Redesigning a minibinder against a DinB family protein

The target was a DinB family protein from an Ignavibacteria bacterium. Its binding site combined a histidine-rich helical surface, neighbouring loops and a short stretch of strand.

Target sequence: MAAKFRKGVKGALLDEYQNAVNDLKKNISDINETDLKIISGHKTSNKDCVSVQSVLTHVVLCGYNYMTMIDIHKGNSDSPWPKRVFFNTIKEYNSALDRMFDHTVKTFDKVAESEMYEPDPAKKILTGWGQLYDYEQLMEHAIVHISRHRRQIQKFIQDRK

The starting binder was a 68-residue miniprotein: MLEEYLDSLDPEERELAEVVVEQLSKLGPSEKILLHHAKGAIANGYTAEQFLKAFSSGNPDYDFDFDF

All structures and effects on binding described here were computed, not measured. Each variant was made from, and compared with, the incumbent, the best design up to that point. Mutations always refer to the binder.

Initially, the binder's second helix and the loop after it lay against target Leu126 and Gly130. Its third helix reached target Asn65, Ile72 and Trp81, its fourth met target Ser45, Asn46 and Trp129, and a long terminal loop followed.

The first variant, p.Lys53Phe + p.Phe55Gly, was expected to leave affinity about the same. Removing the ring at helix position 55 ended its contacts with target Trp129 and Gly130, while the new Phe53 only grazed target Ser45. The binder shifted, and new contacts from its Leu24 and Asn44 may have offset the loss. The starting design remained the incumbent.

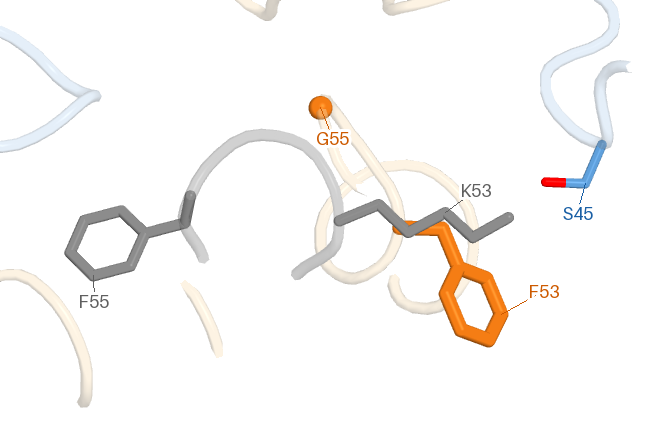
p.Lys53Phe + p.Phe55Gly near target Ser45, with old side chains gray, new ones orange and target residues blue. Dashes in these pictures mark polar contacts in a single prediction; the discussion ignores those that don't recur across predictions.

The combination p.Lys39His + p.Gly58Ala + p.Phe64Ile was expected to reduce affinity sharply. The original residues had only brushed the target, at Trp81, Gln131, and Lys43 and Thr44 respectively, and the variant could not be placed reliably. Such faint contacts did not explain the loss, though replacing a loop glycine can restrict backbone shape.

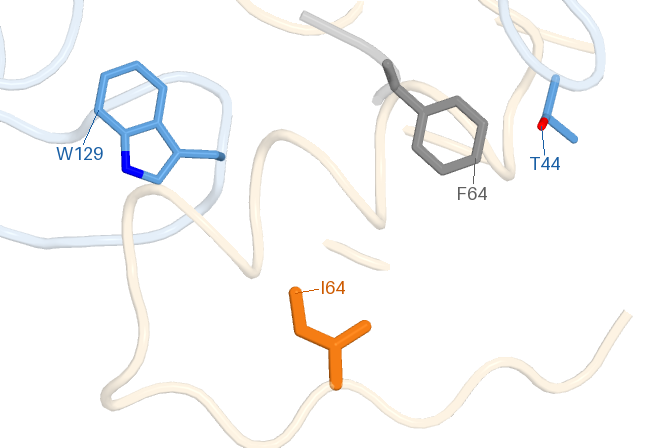
p.Phe64Ile with target Thr44 and Trp129.

With p.Leu27Ile + p.Asp63Pro, affinity was expected to fall. Binder Leu27 had rested on target Gly130, whereas Asp63 had no lasting partner. The new binding mode was uncertain. Either a β-branched residue in the second helix or a rigid proline in the loop could have been responsible.

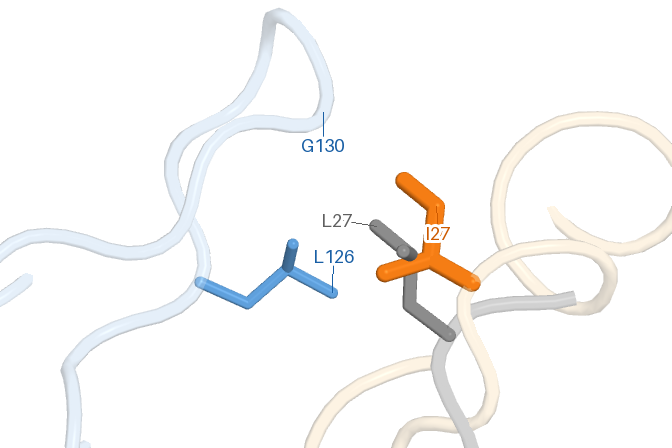
p.Leu27Ile with target Leu126 and Gly130.

A large drop in affinity was expected from p.Pro29Val + p.Lys32Ser + p.Phe51Glu. Binder Pro29 had lain against target Leu126 and Lys32 against target Ser77, while Phe51 skimmed target Gly128. No dependable complex emerged. Besides altering those contacts, the variant put a charge in place of a helical phenylalanine that may have supported the fold.

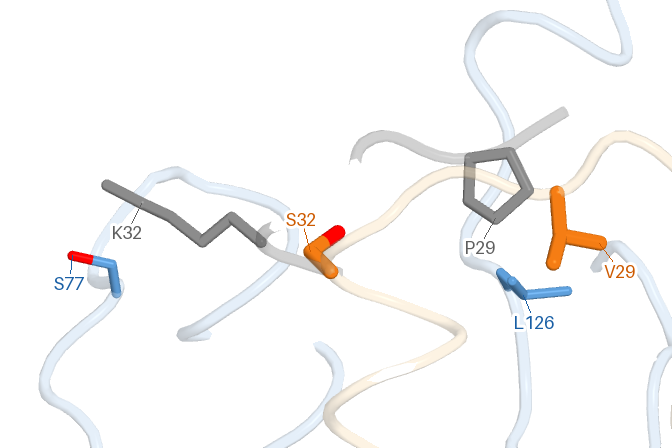
p.Pro29Val + p.Lys32Ser with target Ser77 and Leu126.

The pair p.Pro60Met + p.Phe66Lys was expected to reduce affinity greatly. In the terminal loop, Pro60 had sat against target Trp129 and His141, and Phe66 had made no consistent contact. Proline both suits aromatic surfaces and stiffens a loop, so its loss was a plausible cause, but the variant's position was too uncertain to tell.

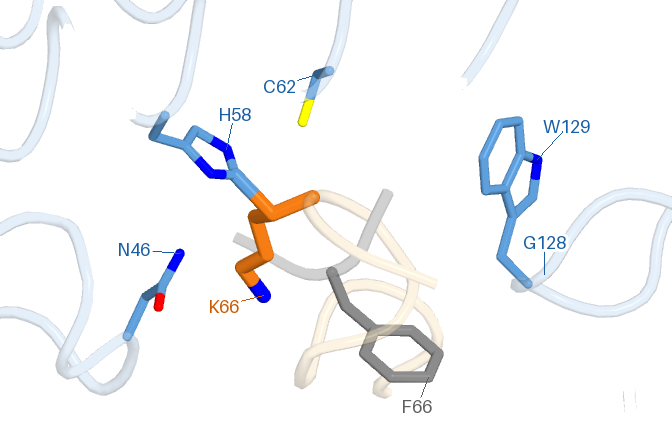
p.Phe66Lys with target Asn46, His58 and Trp129.

For p.Lys39Ile + p.Phe66Lys, the expected reduction in affinity was also large, again without a reliable complex. Binder Lys39 had only grazed target Trp81, so lost contacts explained little. Lys66 was common to this variant and the last, which cast suspicion on it without isolating its effect.

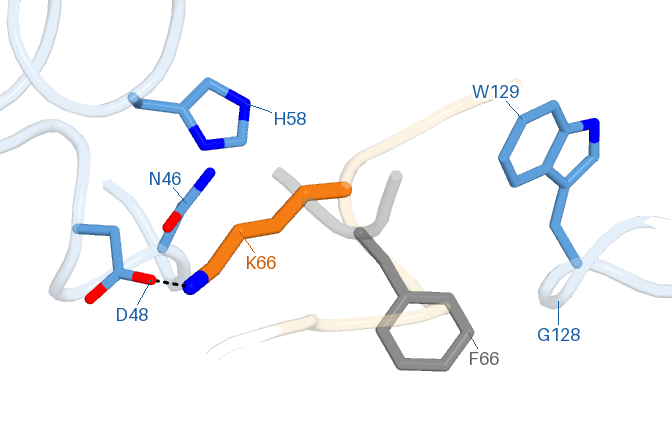
p.Phe66Lys with target Asn46, Asp48 and His58.

The variant p.Asn44Glu + p.Phe68Asn was expected to reduce affinity. From the third helix, Asn44 had hydrogen-bonded to target Asn65 and, through its backbone, to target Arg84. The terminal Phe68 had no steady partner. A longer, charged glutamate may have fitted poorly beside target Leu61 and Asn65, although no trustworthy pose was obtained.

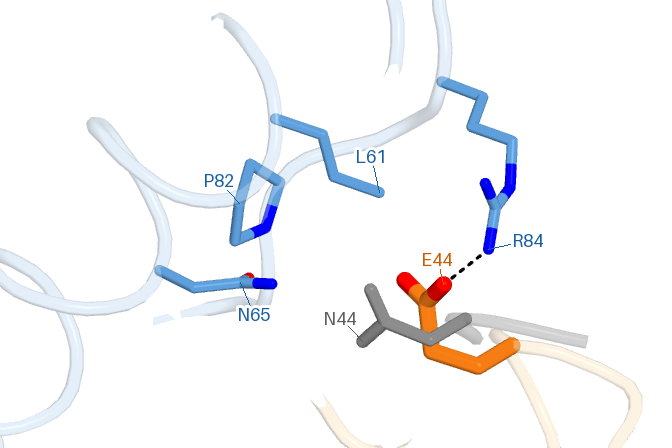
p.Asn44Glu with target Leu61, Asn65 and Arg84.

Lower affinity was expected for p.Glu49Met + p.Tyr62Phe. Binder Glu49, in the fourth helix, had not engaged the target, and loop residue Tyr62 had only brushed target Arg148. The variant's placement was uncertain, and the old contacts offered no clear explanation.

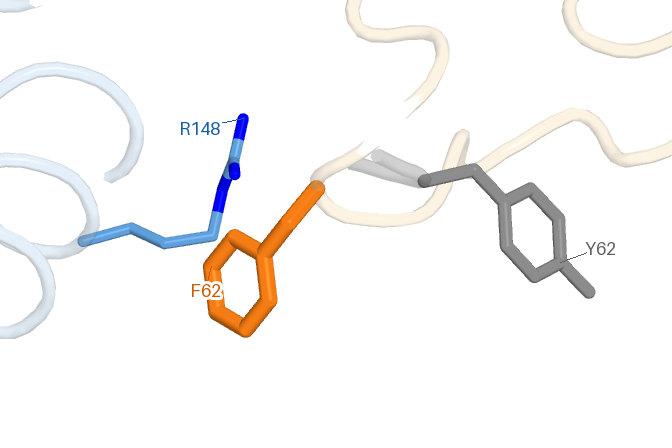
p.Tyr62Phe with target Arg148.

Introducing p.His37Arg + p.Lys39Ser was expected to reduce affinity. In the third helix, His37 had lain along target Leu126, Thr127 and Gly128 and hydrogen-bonded to the Leu126 backbone, whereas Lys39 was peripheral. A flexible arginine might not reproduce the fit of that compact ring, but the new contacts could not be established.

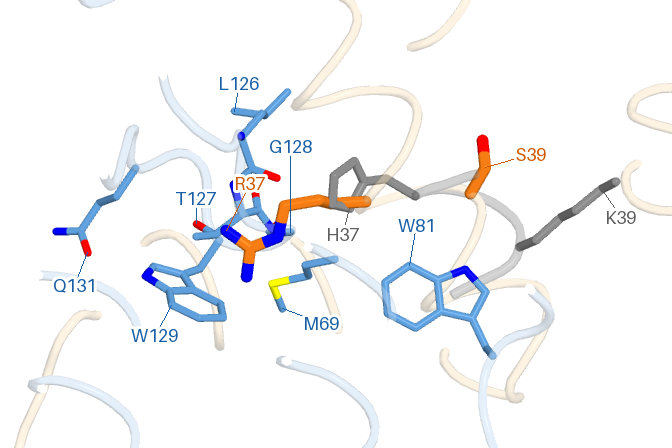
p.His37Arg + p.Lys39Ser with target Trp81 and Leu126 to Trp129.

No appreciable change in affinity was expected from p.Asn44Ser + p.Glu49Asp. Binder Ser44 lost the asparagine's hydrogen bonds and merely skimmed target Lys47 and Arg84, while position 49 stayed out of contact. As the pose shifted, binder Tyr46 hydrogen-bonded to target Asp48 and binder Asp65 formed a salt bridge with target Arg148, perhaps compensating. The Asn44 bonds thus appeared replaceable, but the incumbent was kept.

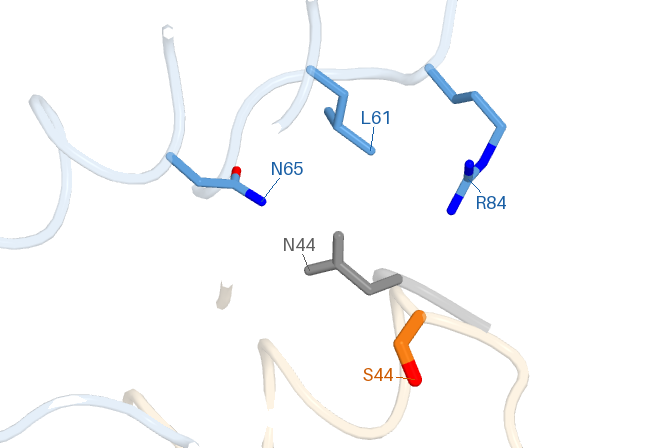
p.Asn44Ser with target Leu61, Asn65 and Arg84.

Affinity was expected to fall steeply with p.Pro60Tyr + p.Asp67Asn, which gave no credible pose. Binder Asp67 had lacked a stable partner, so the likelier cause was the loss of Pro60 from target Trp129 and His141. Both replacements of this proline had fared badly, though neither was tested alone.

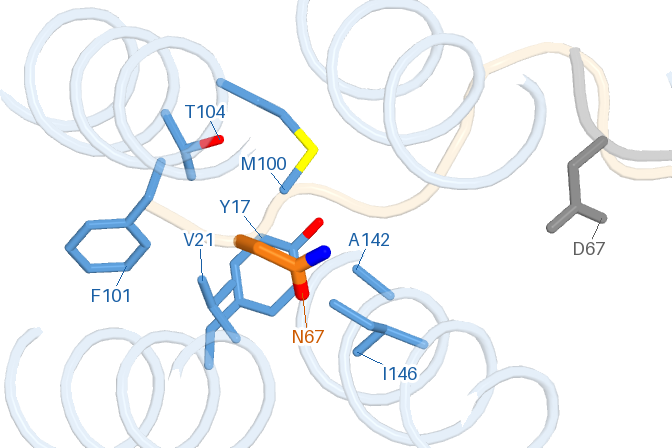
p.Asp67Asn with target Tyr17, Phe101 and Ile146.

The mutations p.Leu24Gln + p.His36Tyr were expected to reduce affinity. Binder Leu24 had met target Leu126, and His36 had leaned on target Ile72 with a backbone hydrogen bond to target Trp81. The new arrangement was unresolved. Glutamine may have been too polar for the leucine, or tyrosine too bulky for its site.

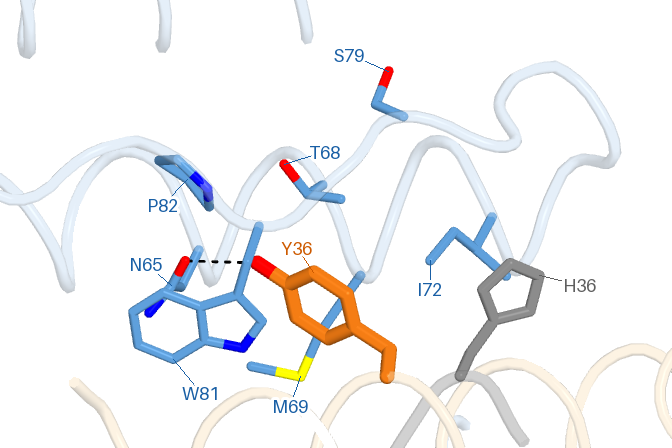
p.His36Tyr with target Ile72, Ser79 and Trp81.

The variant p.Gln50Asn + p.Ala54Met was expected to enhance affinity. Shortening position 50 removed contacts with target Ser45 and Asn46, and neither new residue in the fourth helix touched the target consistently. The gain therefore seemed indirect. In a shifted pose, binder Ile33, Asp63 and Phe64 met target Leu126, Trp129 and His141 respectively, while Pro60 left its aromatic partners. This variant became the incumbent.

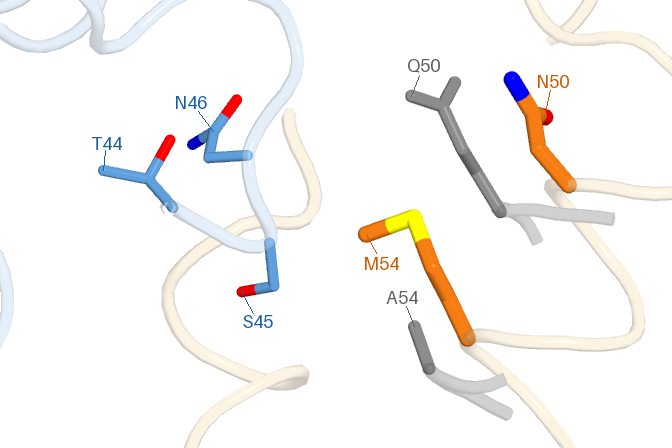
p.Gln50Asn + p.Ala54Met with target Thr44, Ser45 and Asn46.

On this background, p.Lys32Arg + p.Tyr46Phe was expected to reduce affinity severely. Binder Lys32 had rested against target Ser77, and loop residue Tyr46 had grazed target Lys47. The variant could not be positioned reliably, and these modest contacts did not explain why two conservative mutations cost so much.

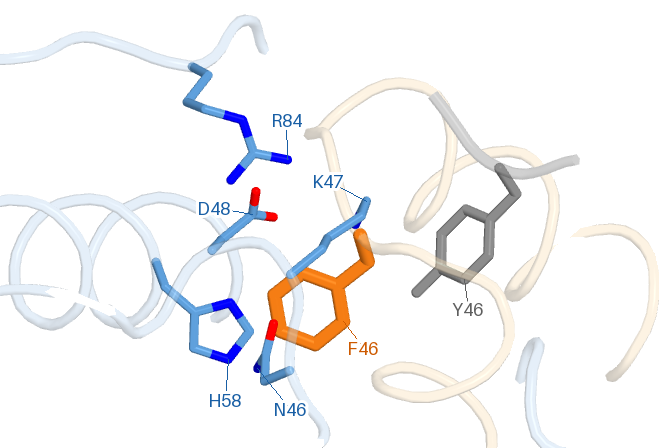
p.Tyr46Phe with target Asn46, Lys47 and Asp48.

Enhanced affinity was expected from p.His36Gln + p.Phe55Leu + p.Phe64Asp. Binder Gln36 kept the histidine's contacts with target Ile72 and Trp81 and added hydrogen bonds to the backbone of target Ser77 and Ser79, as suits a flexible amide. Leu55 held target Trp129 but released Gly130. Asp64 gave up the phenylalanine's contacts with target His141, Val144, His145 and Arg148. As the binder moved, its Met54 reached target Trp129 and its Asn44 bonded to target Asn65 and Arg84. No single mutation could be credited, and all three passed into the new incumbent.

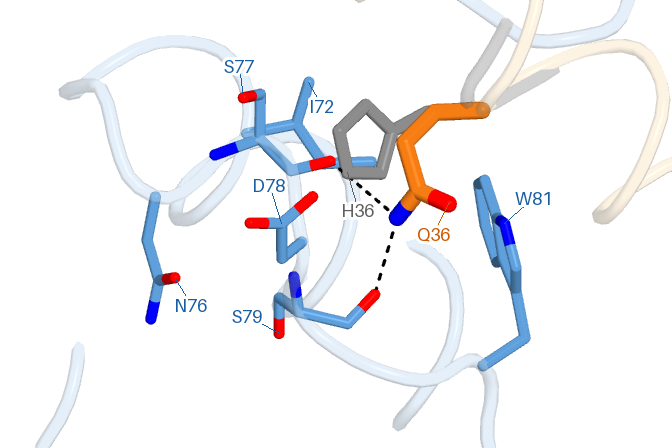
p.His36Gln with target Ile72, Ser77, Ser79 and Trp81.

The set p.Ala43Lys + p.Tyr62Gln + p.Asp65Asn was expected to reduce affinity substantially. Binder Asp65 had hydrogen-bonded to target Thr44 and the Ser45 backbone, Tyr62 had brushed target Asn46, and Ala43 had lain near target Trp81 and Arg84. No reliable complex resulted. Neutralizing the aspartate may have weakened its bonds, or the lysine may have been crowded and repelled by the arginine.

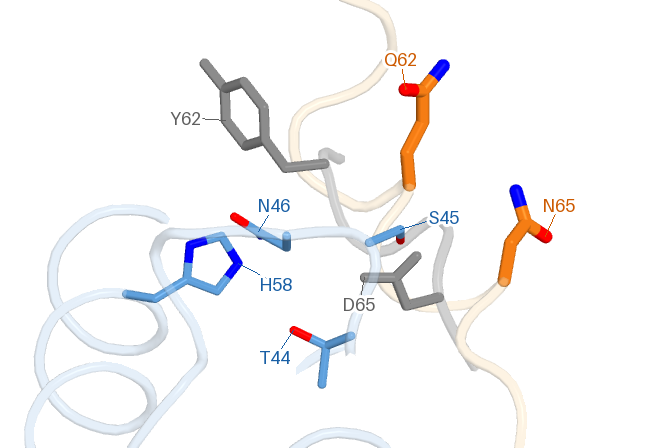
p.Tyr62Gln + p.Asp65Asn with target Thr44, Ser45, Asn46 and His58.

With p.Leu24Met + p.Asn50Glu, affinity was expected to rise. Binder Leu24 had by now only skimmed the target strand, whereas the longer, flexible Met24 settled against target Leu126 and Gly128. Where Asn50 had lacked a partner, Glu50 formed a salt bridge with target Lys47. Either may have helped, as may a shift that brought binder Ala43 against target Trp81. Both mutations were carried forward.

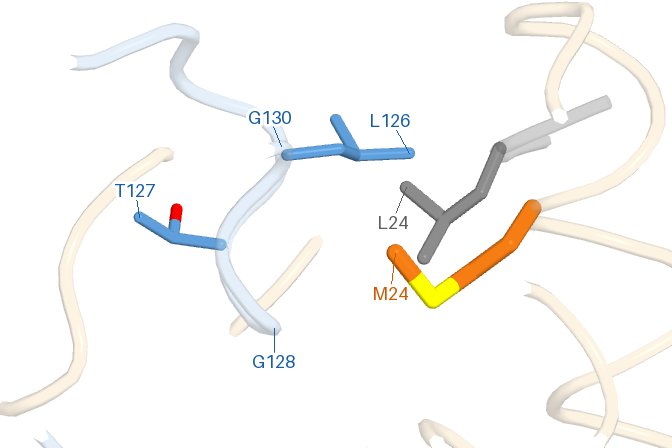
p.Leu24Met with target Leu126, Thr127, Gly128 and Gly130.

The pair p.Leu16Ala + p.Tyr62Phe was expected to reduce affinity. Position 16, in the second helix, stayed clear of the target. Binder Tyr62 had touched target Asn46 and bonded to it through the backbone, but Phe62 lay against target Arg148 instead. Binder Asp64 lost its backbone bond to that arginine, and Met54 left target Gly128 and Trp129. These losses apparently outweighed new contacts elsewhere.

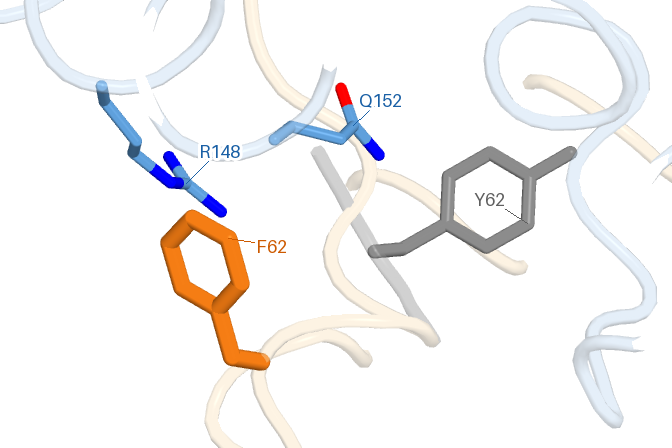
p.Tyr62Phe with target Arg148 and Gln152.

A reduction in affinity was expected for p.Ile33Leu + p.Ile42Val + p.Tyr62Phe. In the third helix, Leu33 gained contact with target Leu126, and position 42 remained unengaged. Binder Phe62 again left target Asn46, this time making a backbone bond to target Arg148, while binder Asp64 lost its own and Met54 left target Gly128. The recurrence suggested that the tyrosine helped position the loop, although its replacement was never tested alone.

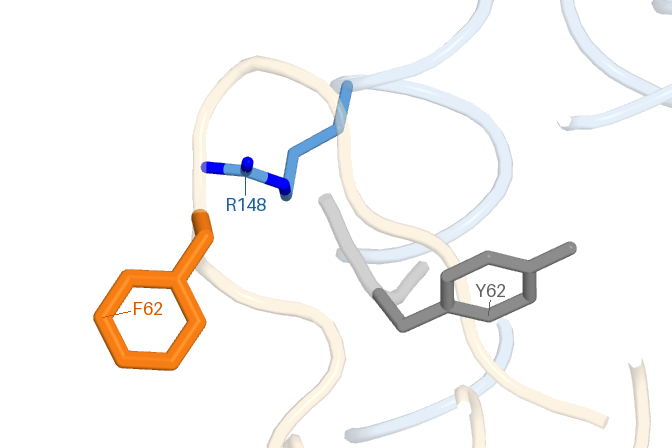
p.Tyr62Phe with target Arg148.

The best design overall carried p.Leu24Met + p.His36Gln + p.Gln50Glu + p.Ala54Met + p.Phe55Leu + p.Phe64Asp. Its interface was modelled with confidence, and it was expected to enhance affinity greatly over the start.

Final sequence: MLEEYLDSLDPEERELAEVVVEQMSKLGPSEKILLQHAKGAIANGYTAEEFLKMLSSGNPDYDDDFDF

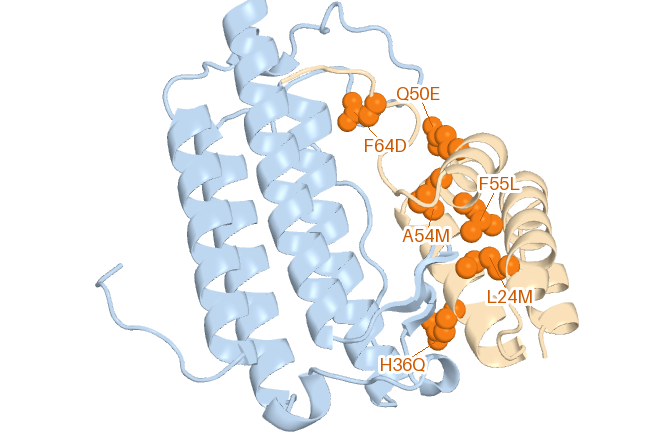
The final complex, with the target pale blue, the binder pale orange and side chains that differ from the start as orange spheres.

The predictions favored nonpolar side chains along the target's strand and adjoining loop: binder Met24, Leu27 and Pro29 against target Leu126, and Met54, Leu55 and Pro60 against target Trp129. In the binder's third helix, they favored His37 at the target Leu126 backbone, Gln36 beside target Ile72, Ser77 and Trp81, and a small Ala43 against target Trp81. Binder Asn44 bonded to target Asn65, though serine was tolerated in one variant.

The target's basic and polar surface appeared to suit acidic residues. In the final model, binder Glu50 paired with target Lys47, Asp61 with target His58, His145, His149 and Arg148, and Asp64 with target Arg148 and Gln152. Binder Tyr62 and Asp63 held the target loop from Thr44 to Asn46.

The predictions argued against replacing binder Pro60, Tyr62 or Lys39, or placing lysine at position 66, and more tentatively against Arg37, Glu44 and a polar residue at position 24. Because every variant combined mutations, these remain inferred preferences.